# Editing a helical minibinder against a Bacteroides sialidase family protein

The target is a sialidase family protein from Bacteroides, possibly a single domain of it. Its site is a surface of strands and adjoining loops, with a mix of hydrophobic, polar and charged side chains.

Target sequence: RQGGINVDDQEAGEAIQGEGAQPILAIQPSILKHKDGRLQVLCRTRNAKIATSWSSDNGETWSKVTLSNVPNNNSGTDAVTMSDGRHILIYNHFSTLPGTPKGPRTPLCIAISEDGINWKPILTLEDSPISQYSYPSIIQGKDGKLHAIYTWRRQRIKYTEIDLSKFK

Starting binder, 64 residues: MSFDDEDDEEEVDEELELLAEALKAIGGDKSSPEFKLIMKMLQKIASESSENQEKVKKILKKIL

Predicted structure:
Amino acid sequence: RQGGINVDDQEAGEAIQGEGAQPILAIQPSILKHKDGRLQVLCRTRNAKIATSWSSDNGETWSKVTLSNVPNNNSGTDAVTMSDGRHILIYNHFSTLPGTPKGPRTPLCIAISEDGINWKPILTLEDSPISQYSYPSIIQGKDGKLHAIYTWRRQRIKYTEIDLSKFK
Amino acid sequence: MSFDDEDDEEEVDEELELLAEALKAIGGDKSSPEFKLIMKMLQKIASESSENQEKVKKILKKIL
């Protein structure tokens, strides 16, 4: 069963068409909570970019799935809204390789956005071209810092803390 | 078309083993950042397929 977005919270974006566009195949949603009360999801895709959708009714209905400006290569992502309202995305900053919906799972990066639309990479956590960094997970801890885990080459779980106060 | 991918399934088995070991080490402290991070990762893995969902359920029943 293909479910890009949790059916309880949002529309699944299995094969949503834009005019003249390929279907967007989106899974593994991460939810962002915006200051204006809207919810946003970000999803891993096979369409070269992270997909997104919005809800103005607390997740009962969701807008047409579209592609964001953030590259994706069918690798897992995660996102979190911080207490100050800024949004954080952890992902592999690499699009697809020619002829395939996939690509390397490196580098592993952090991007930030105030509006959930314009994403700016701000940190490279890992960048070895011969490694893969998968299934990142990120939260904001009680200490105000970001805490993240990800797998390295399916051999280890790595952990890191990120203090964004140094980026102001 | 399916997002399920044979490479992802192979990664999942080894990653699930690592995650199960990490959950055992935490001892069920559900308030810890480590627990929250691992649960987010498991939720993403479970969403990939019904097969992965069952694998995740098995781990959670065994440990929690």

The binder meets this site with an acidic N-terminal loop and two helices. Each design makes one edit to the incumbent, the best binder so far. All structures and binding changes here are computed predictions, not laboratory measurements.

## Ile45 to Lys

The predicted effect of Ile45 to Lys on affinity is strongly detrimental. Ile45, in the binder's second helix, rests against target Tyr135. The lysine variant cannot be placed reliably, so its contacts are unknown, but a charge may be a poor substitute for that hydrophobic contact.

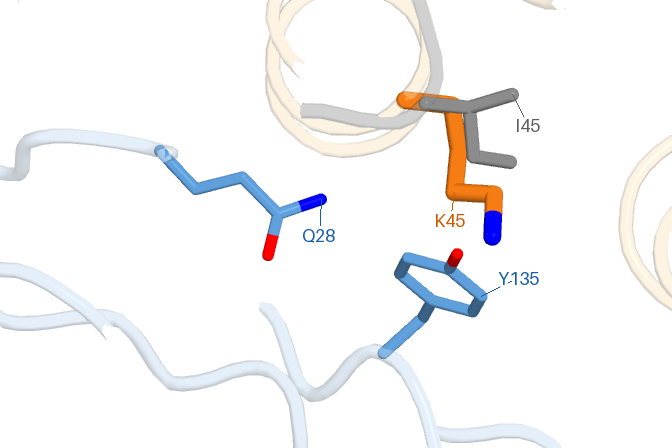
Ile45 to Lys, overlaid on the earlier pose, with the old side chain gray, the new one orange, and target Gln28 and Tyr135 blue. The close-ups each come from a single predicted structure, whose polar contacts are dashed; only those that persist from model to model count as bonds in the text.

## Ser2 to Asp

Ser2 to Asp gives a binder expected to be about as tight as the incumbent, which stays. Neither residue at this loop position makes lasting contact with the target. Elsewhere, binder Glu15 loses its hydrogen bond to target Thr151, at no apparent cost.

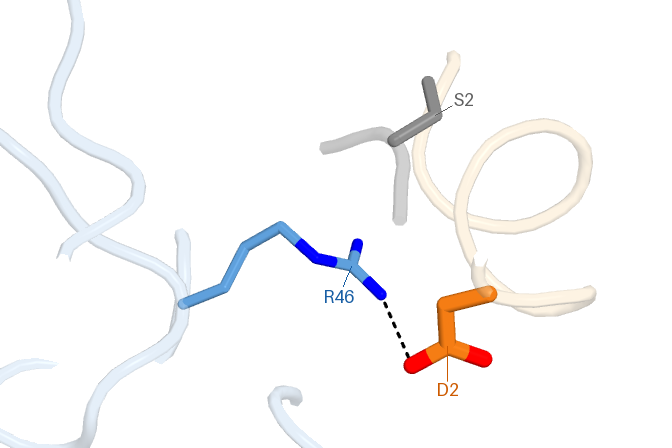
Ser2 to Asp near target Arg46, with the old binder overlaid on the new pose.

## Lys40 to Ser

Per the model, binding moves downward after Lys40 to Ser. From the second helix, lysine forms a salt bridge with target Asp78 and hydrogen bonds to the backbone of target Ala79 and Ile138. Short, neutral serine bonds to target Ser137 instead, apparently a poor trade.

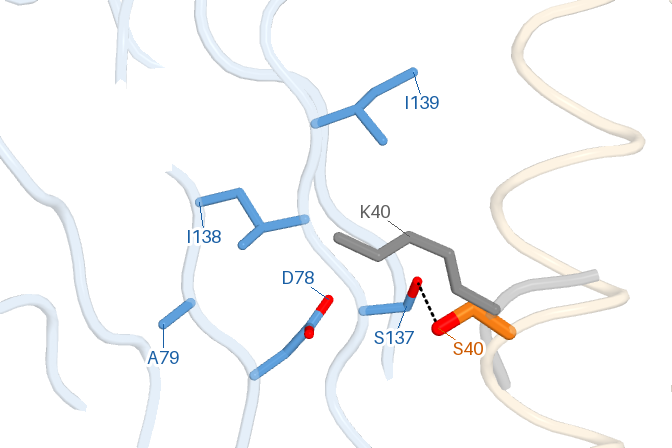
Lys40 to Ser, with target Asp78, Ala79, Ser137 and Ile138.

## Lys40 to Val

The expected effect of Lys40 to Val is detrimental. Valine lies against target Ser137 but cannot make lysine's polar contacts. The binder shifts, and its Lys36 leaves target Ile139. Both replacements suggest that this position needs reach and positive charge.

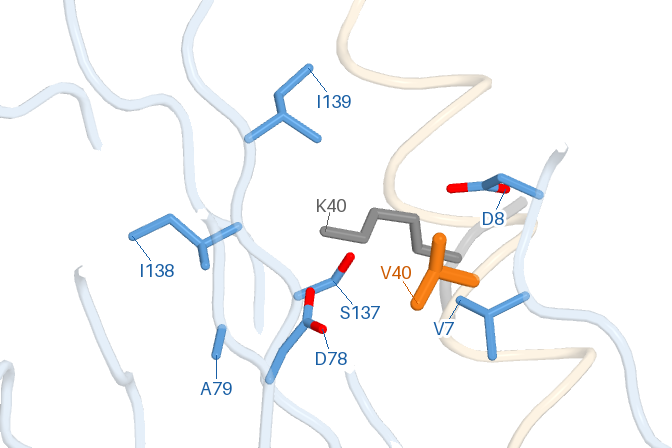
Lys40 to Val, with target Asp78, Ser137 and Ile139.

## Glu48 to Lys

Glu48 to Lys yields a binder predicted to be tighter, and it becomes the incumbent. This second-helix position gives up hydrogen bonds to target Gln28 and Tyr135 and leans on target Ile27 instead. Glutamate's bonds may not have repaid the cost of drawing its carboxylate out of water.

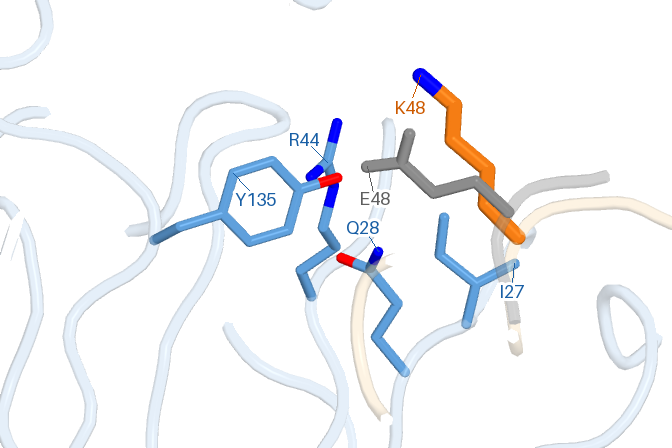
Glu48 to Lys, with target Ile27, Gln28 and Tyr135.

## Val12 to Leu

Modelled binding falls after Val12 to Leu, so valine stays. Both side chains, on the first helix, only graze target Tyr135, and the contacts do not explain the loss.

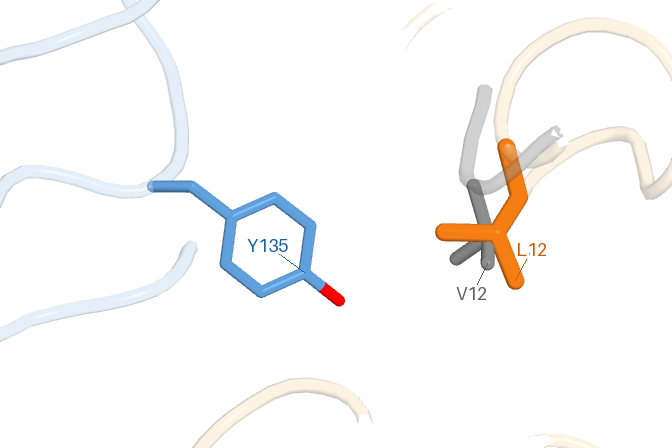
Val12 to Leu beside target Tyr135.

## Lys44 to Thr

Lys44 to Thr is predicted to be strongly detrimental to affinity. This second-helix lysine pairs with target Asp78 and hydrogen bonds to target Ser30 and the Thr77 backbone. Threonine keeps the backbone hydrogen bond to target Gln28 and touches target Tyr135, but loses the side-chain polar network, probably the main cost. Contacts along the first helix also rearrange.

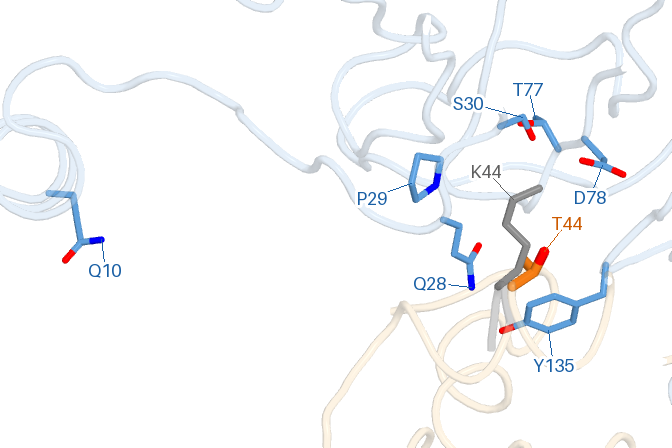
Lys44 to Thr, with target Gln28, Ser30, Thr77, Asp78 and Tyr135.

## Glu15 to Gln

With Glu15 to Gln, the binder is modelled as about as tight as the incumbent, and the edit is not kept. Either first-helix residue contacts target Tyr135 and hydrogen bonds to target Thr151. An amide can do both, so the charge seems dispensable.

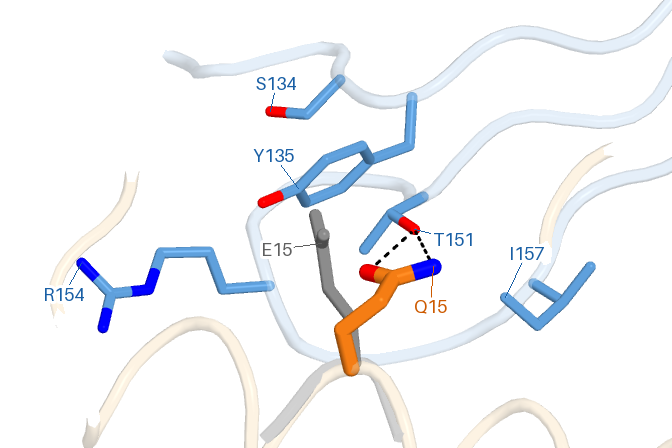
Glu15 to Gln, with target Tyr135, Thr151 and Arg154.

## Ile38 to Val

Per the model, binding moves neither up nor down after Ile38 to Val, so the incumbent stands. Both residues merely brush target Ile149 from the second helix, leaving little to lose by trimming a carbon.

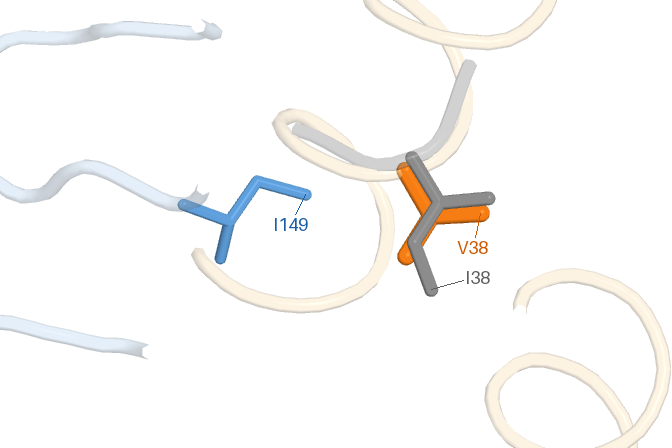
Ile38 to Val beside target Ile149.

## Phe3 to Gln

No effect on affinity is expected from Phe3 to Gln, and it is not adopted. In the incumbent, this loop phenylalanine only skims target Arg46, while glutamine finds no stable partner. The ring appears to contribute little.

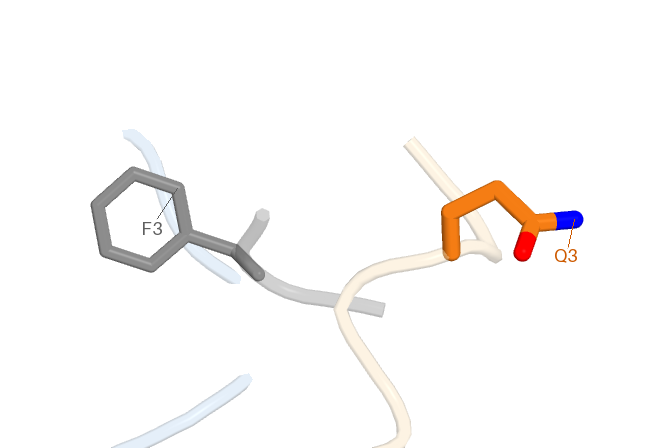
Phe3 to Gln, with the old binder overlaid on the new pose and no target residue near enough to draw.

## Leu37 to Ile

Leu37 to Ile produces a binder predicted to be far looser. Leucine, on the second helix, nestles among target Ser137, Ile138, Ile139, His147, Ala148, Ile149 and Tyr159, with a backbone hydrogen bond to Ser137. Isoleucine keeps all but the Tyr159 contact. Since the two are equal in size, branching next to the backbone may fit this pocket badly.

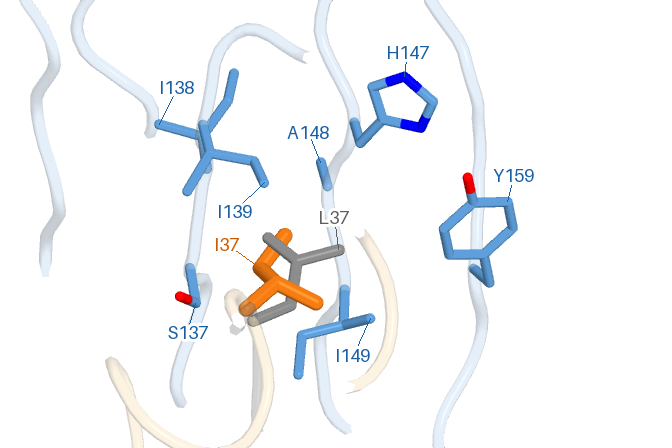
Leu37 to Ile among target Ser137, Ile139, His147, Ile149 and Tyr159.

## Asp5 to Thr

Computed binding rises after Asp5 to Thr, which joins Lys48 in the incumbent. The loop aspartate had only slight contact with target Lys102, and threonine has similarly slight contact with target Arg44 and Asn74. The pose shifts, and binder Glu15 no longer packs against target Thr151. These contacts do not explain the gain, though the repositioning may contribute.

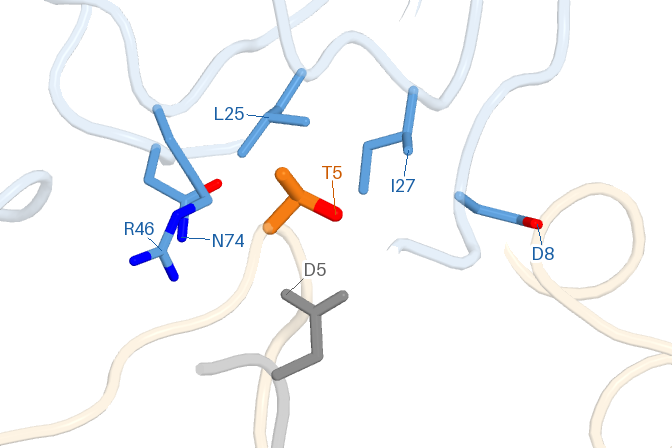
Asp5 to Thr near target Ile27, Arg46 and Asn74, with the old binder overlaid on the new pose.

## Leu37 to Met

The modelled effect of Leu37 to Met is strongly detrimental. Methionine occupies the same pocket but loses target Ile138. The binder shifts, and among other changes its Asp7 loses bonds to target Arg44 and Tyr135. The longer side chain may force the helix to sit differently.

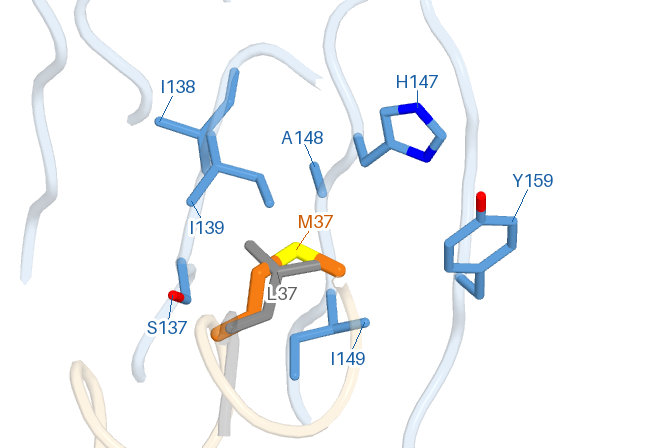
Leu37 to Met among target Ser137, Ile138, Ile149 and Tyr159.

## Leu37 to Phe

Leu37 to Phe gives a binder expected to be far looser, and leucine stays. No trustworthy pose emerges to compare with leucine's pocket contacts. A bulky, rigid ring plausibly exceeds the space available.

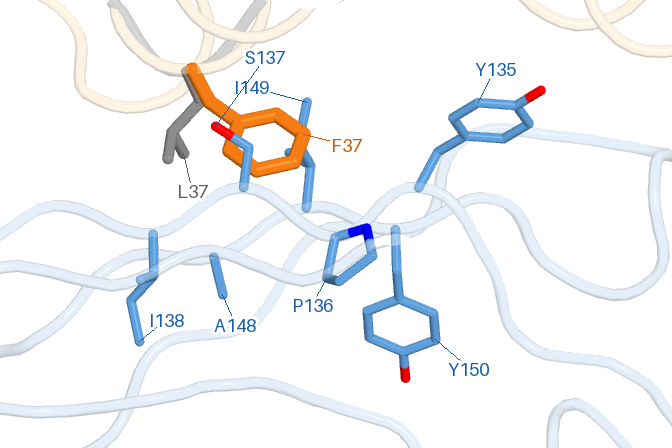
Leu37 to Phe, overlaid on the earlier pose, with target Tyr135, Ser137, Ile138 and Ile149.

## Asp4 to Val

Predicted binding holds level after Asp4 to Val, leaving the incumbent in place. The loop exchanges a glancing contact with target Arg46 for packing against target Lys102. A new contact need not bring a net gain.

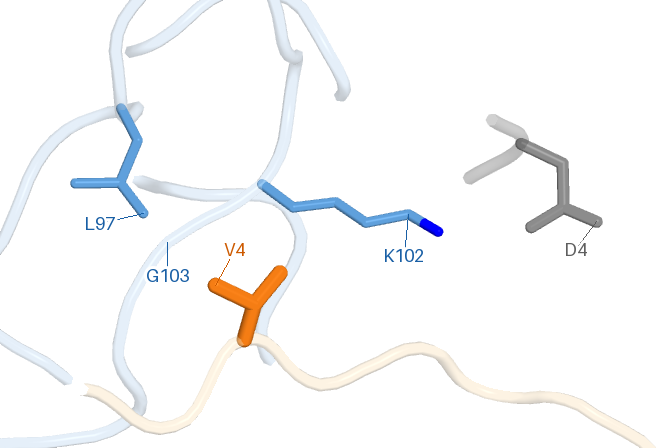
Asp4 to Val near target Leu97, Lys102 and Gly103, with the old binder overlaid on the new pose.

## Lys48 to Thr

The predicted effect of Lys48 to Thr is beneficial, and the incumbent now carries Thr5 and Thr48. Packing against target Ile27 gives way to a hydrogen bond with target Gln28, while binder Thr5 gains a backbone hydrogen bond to target Asn74. The original glutamate also bonded to Gln28, so threonine's advantage may lie in doing so with a small, uncharged side chain.

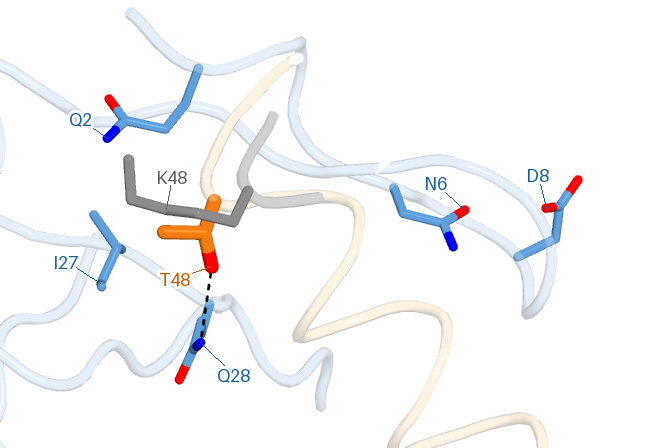
Lys48 to Thr, with target Ile27 and Gln28.

## Glu14 to Trp

Glu14 to Trp results in a binder modelled as far looser. This first-helix glutamate forms a salt bridge with target Arg154. Tryptophan still touches that arginine and bonds to its backbone, but cannot pair with its charge. The pose shifts, and binder Thr5 and Asp7 lose contacts, so the damage may be both local and distant.

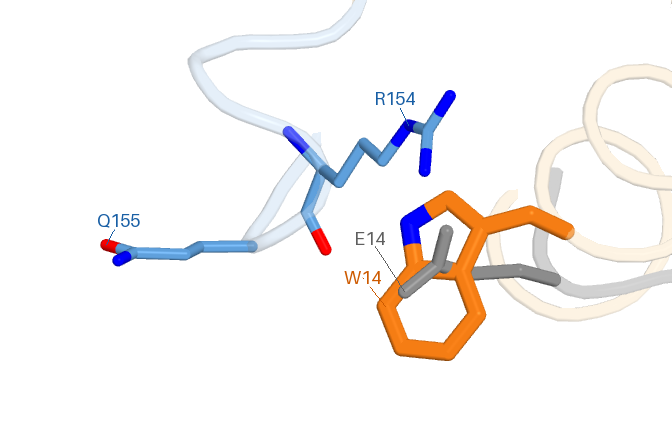
Glu14 to Trp, with target Arg154 and Gln155.

## Leu37 to Ala

Per the model, binding is about unchanged after Leu37 to Ala, and the incumbent keeps leucine. Alanine retains the backbone hydrogen bond to target Ser137 but packs only against target Ile149. The binder shifts, bringing its Ala22 onto target Ile157 and its Ile38 onto target Ile149, which may compensate. Underfilling this pocket seems easier to accommodate than filling it with a mismatched shape.

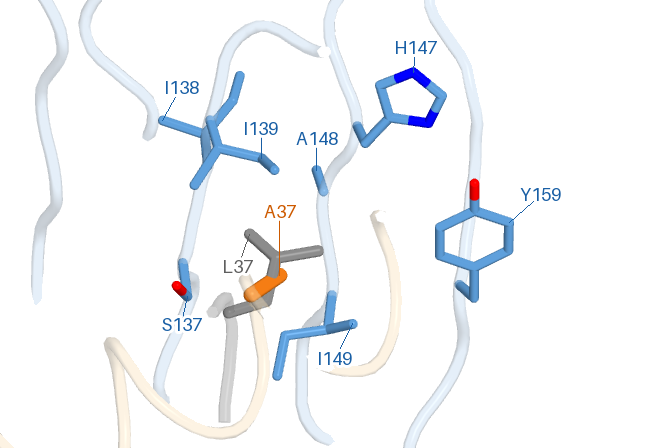
Leu37 to Ala among target Ser137, Ile139, Ile149 and Tyr159.

## The resulting binder

The best design carries Asp5 to Thr and Glu48 to Thr, the latter reached by way of lysine. It is predicted to bind far better than the start, with a confidently modelled interface.

Final sequence: MSFDTEDDEEEVDEELELLAEALKAIGGDKSSPEFKLIMKMLQKIASTSSENQEKVKKILKKIL

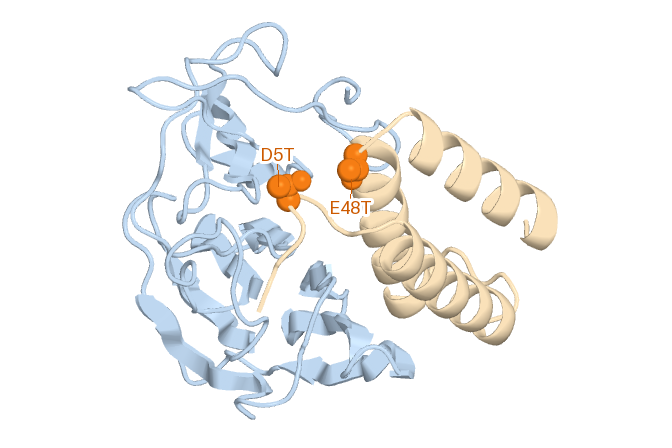
The final complex, with the target pale blue, the binder pale orange, and the changed side chains, Thr5 and Thr48, as orange spheres.

## What this target wants

The predictions favor a second helix anchored by long, positive side chains at binder positions 40 and 44, reaching target Asp78 and nearby backbone. At position 37 they favor leucine, tolerate alanine, and strongly disfavor isoleucine, methionine and phenylalanine. On the first helix, glutamate at 14 suits target Arg154, while position 15 accepts glutamate or glutamine.

Small, neutral, polar threonine is the preferred residue among those tried at binder positions 5 and 48. Positions 2, 3, 4 and 38 appear indifferent to the edits tested. The predictions argue against shortening either anchoring lysine, and against lysine at 45, tryptophan at 14 or leucine at 12.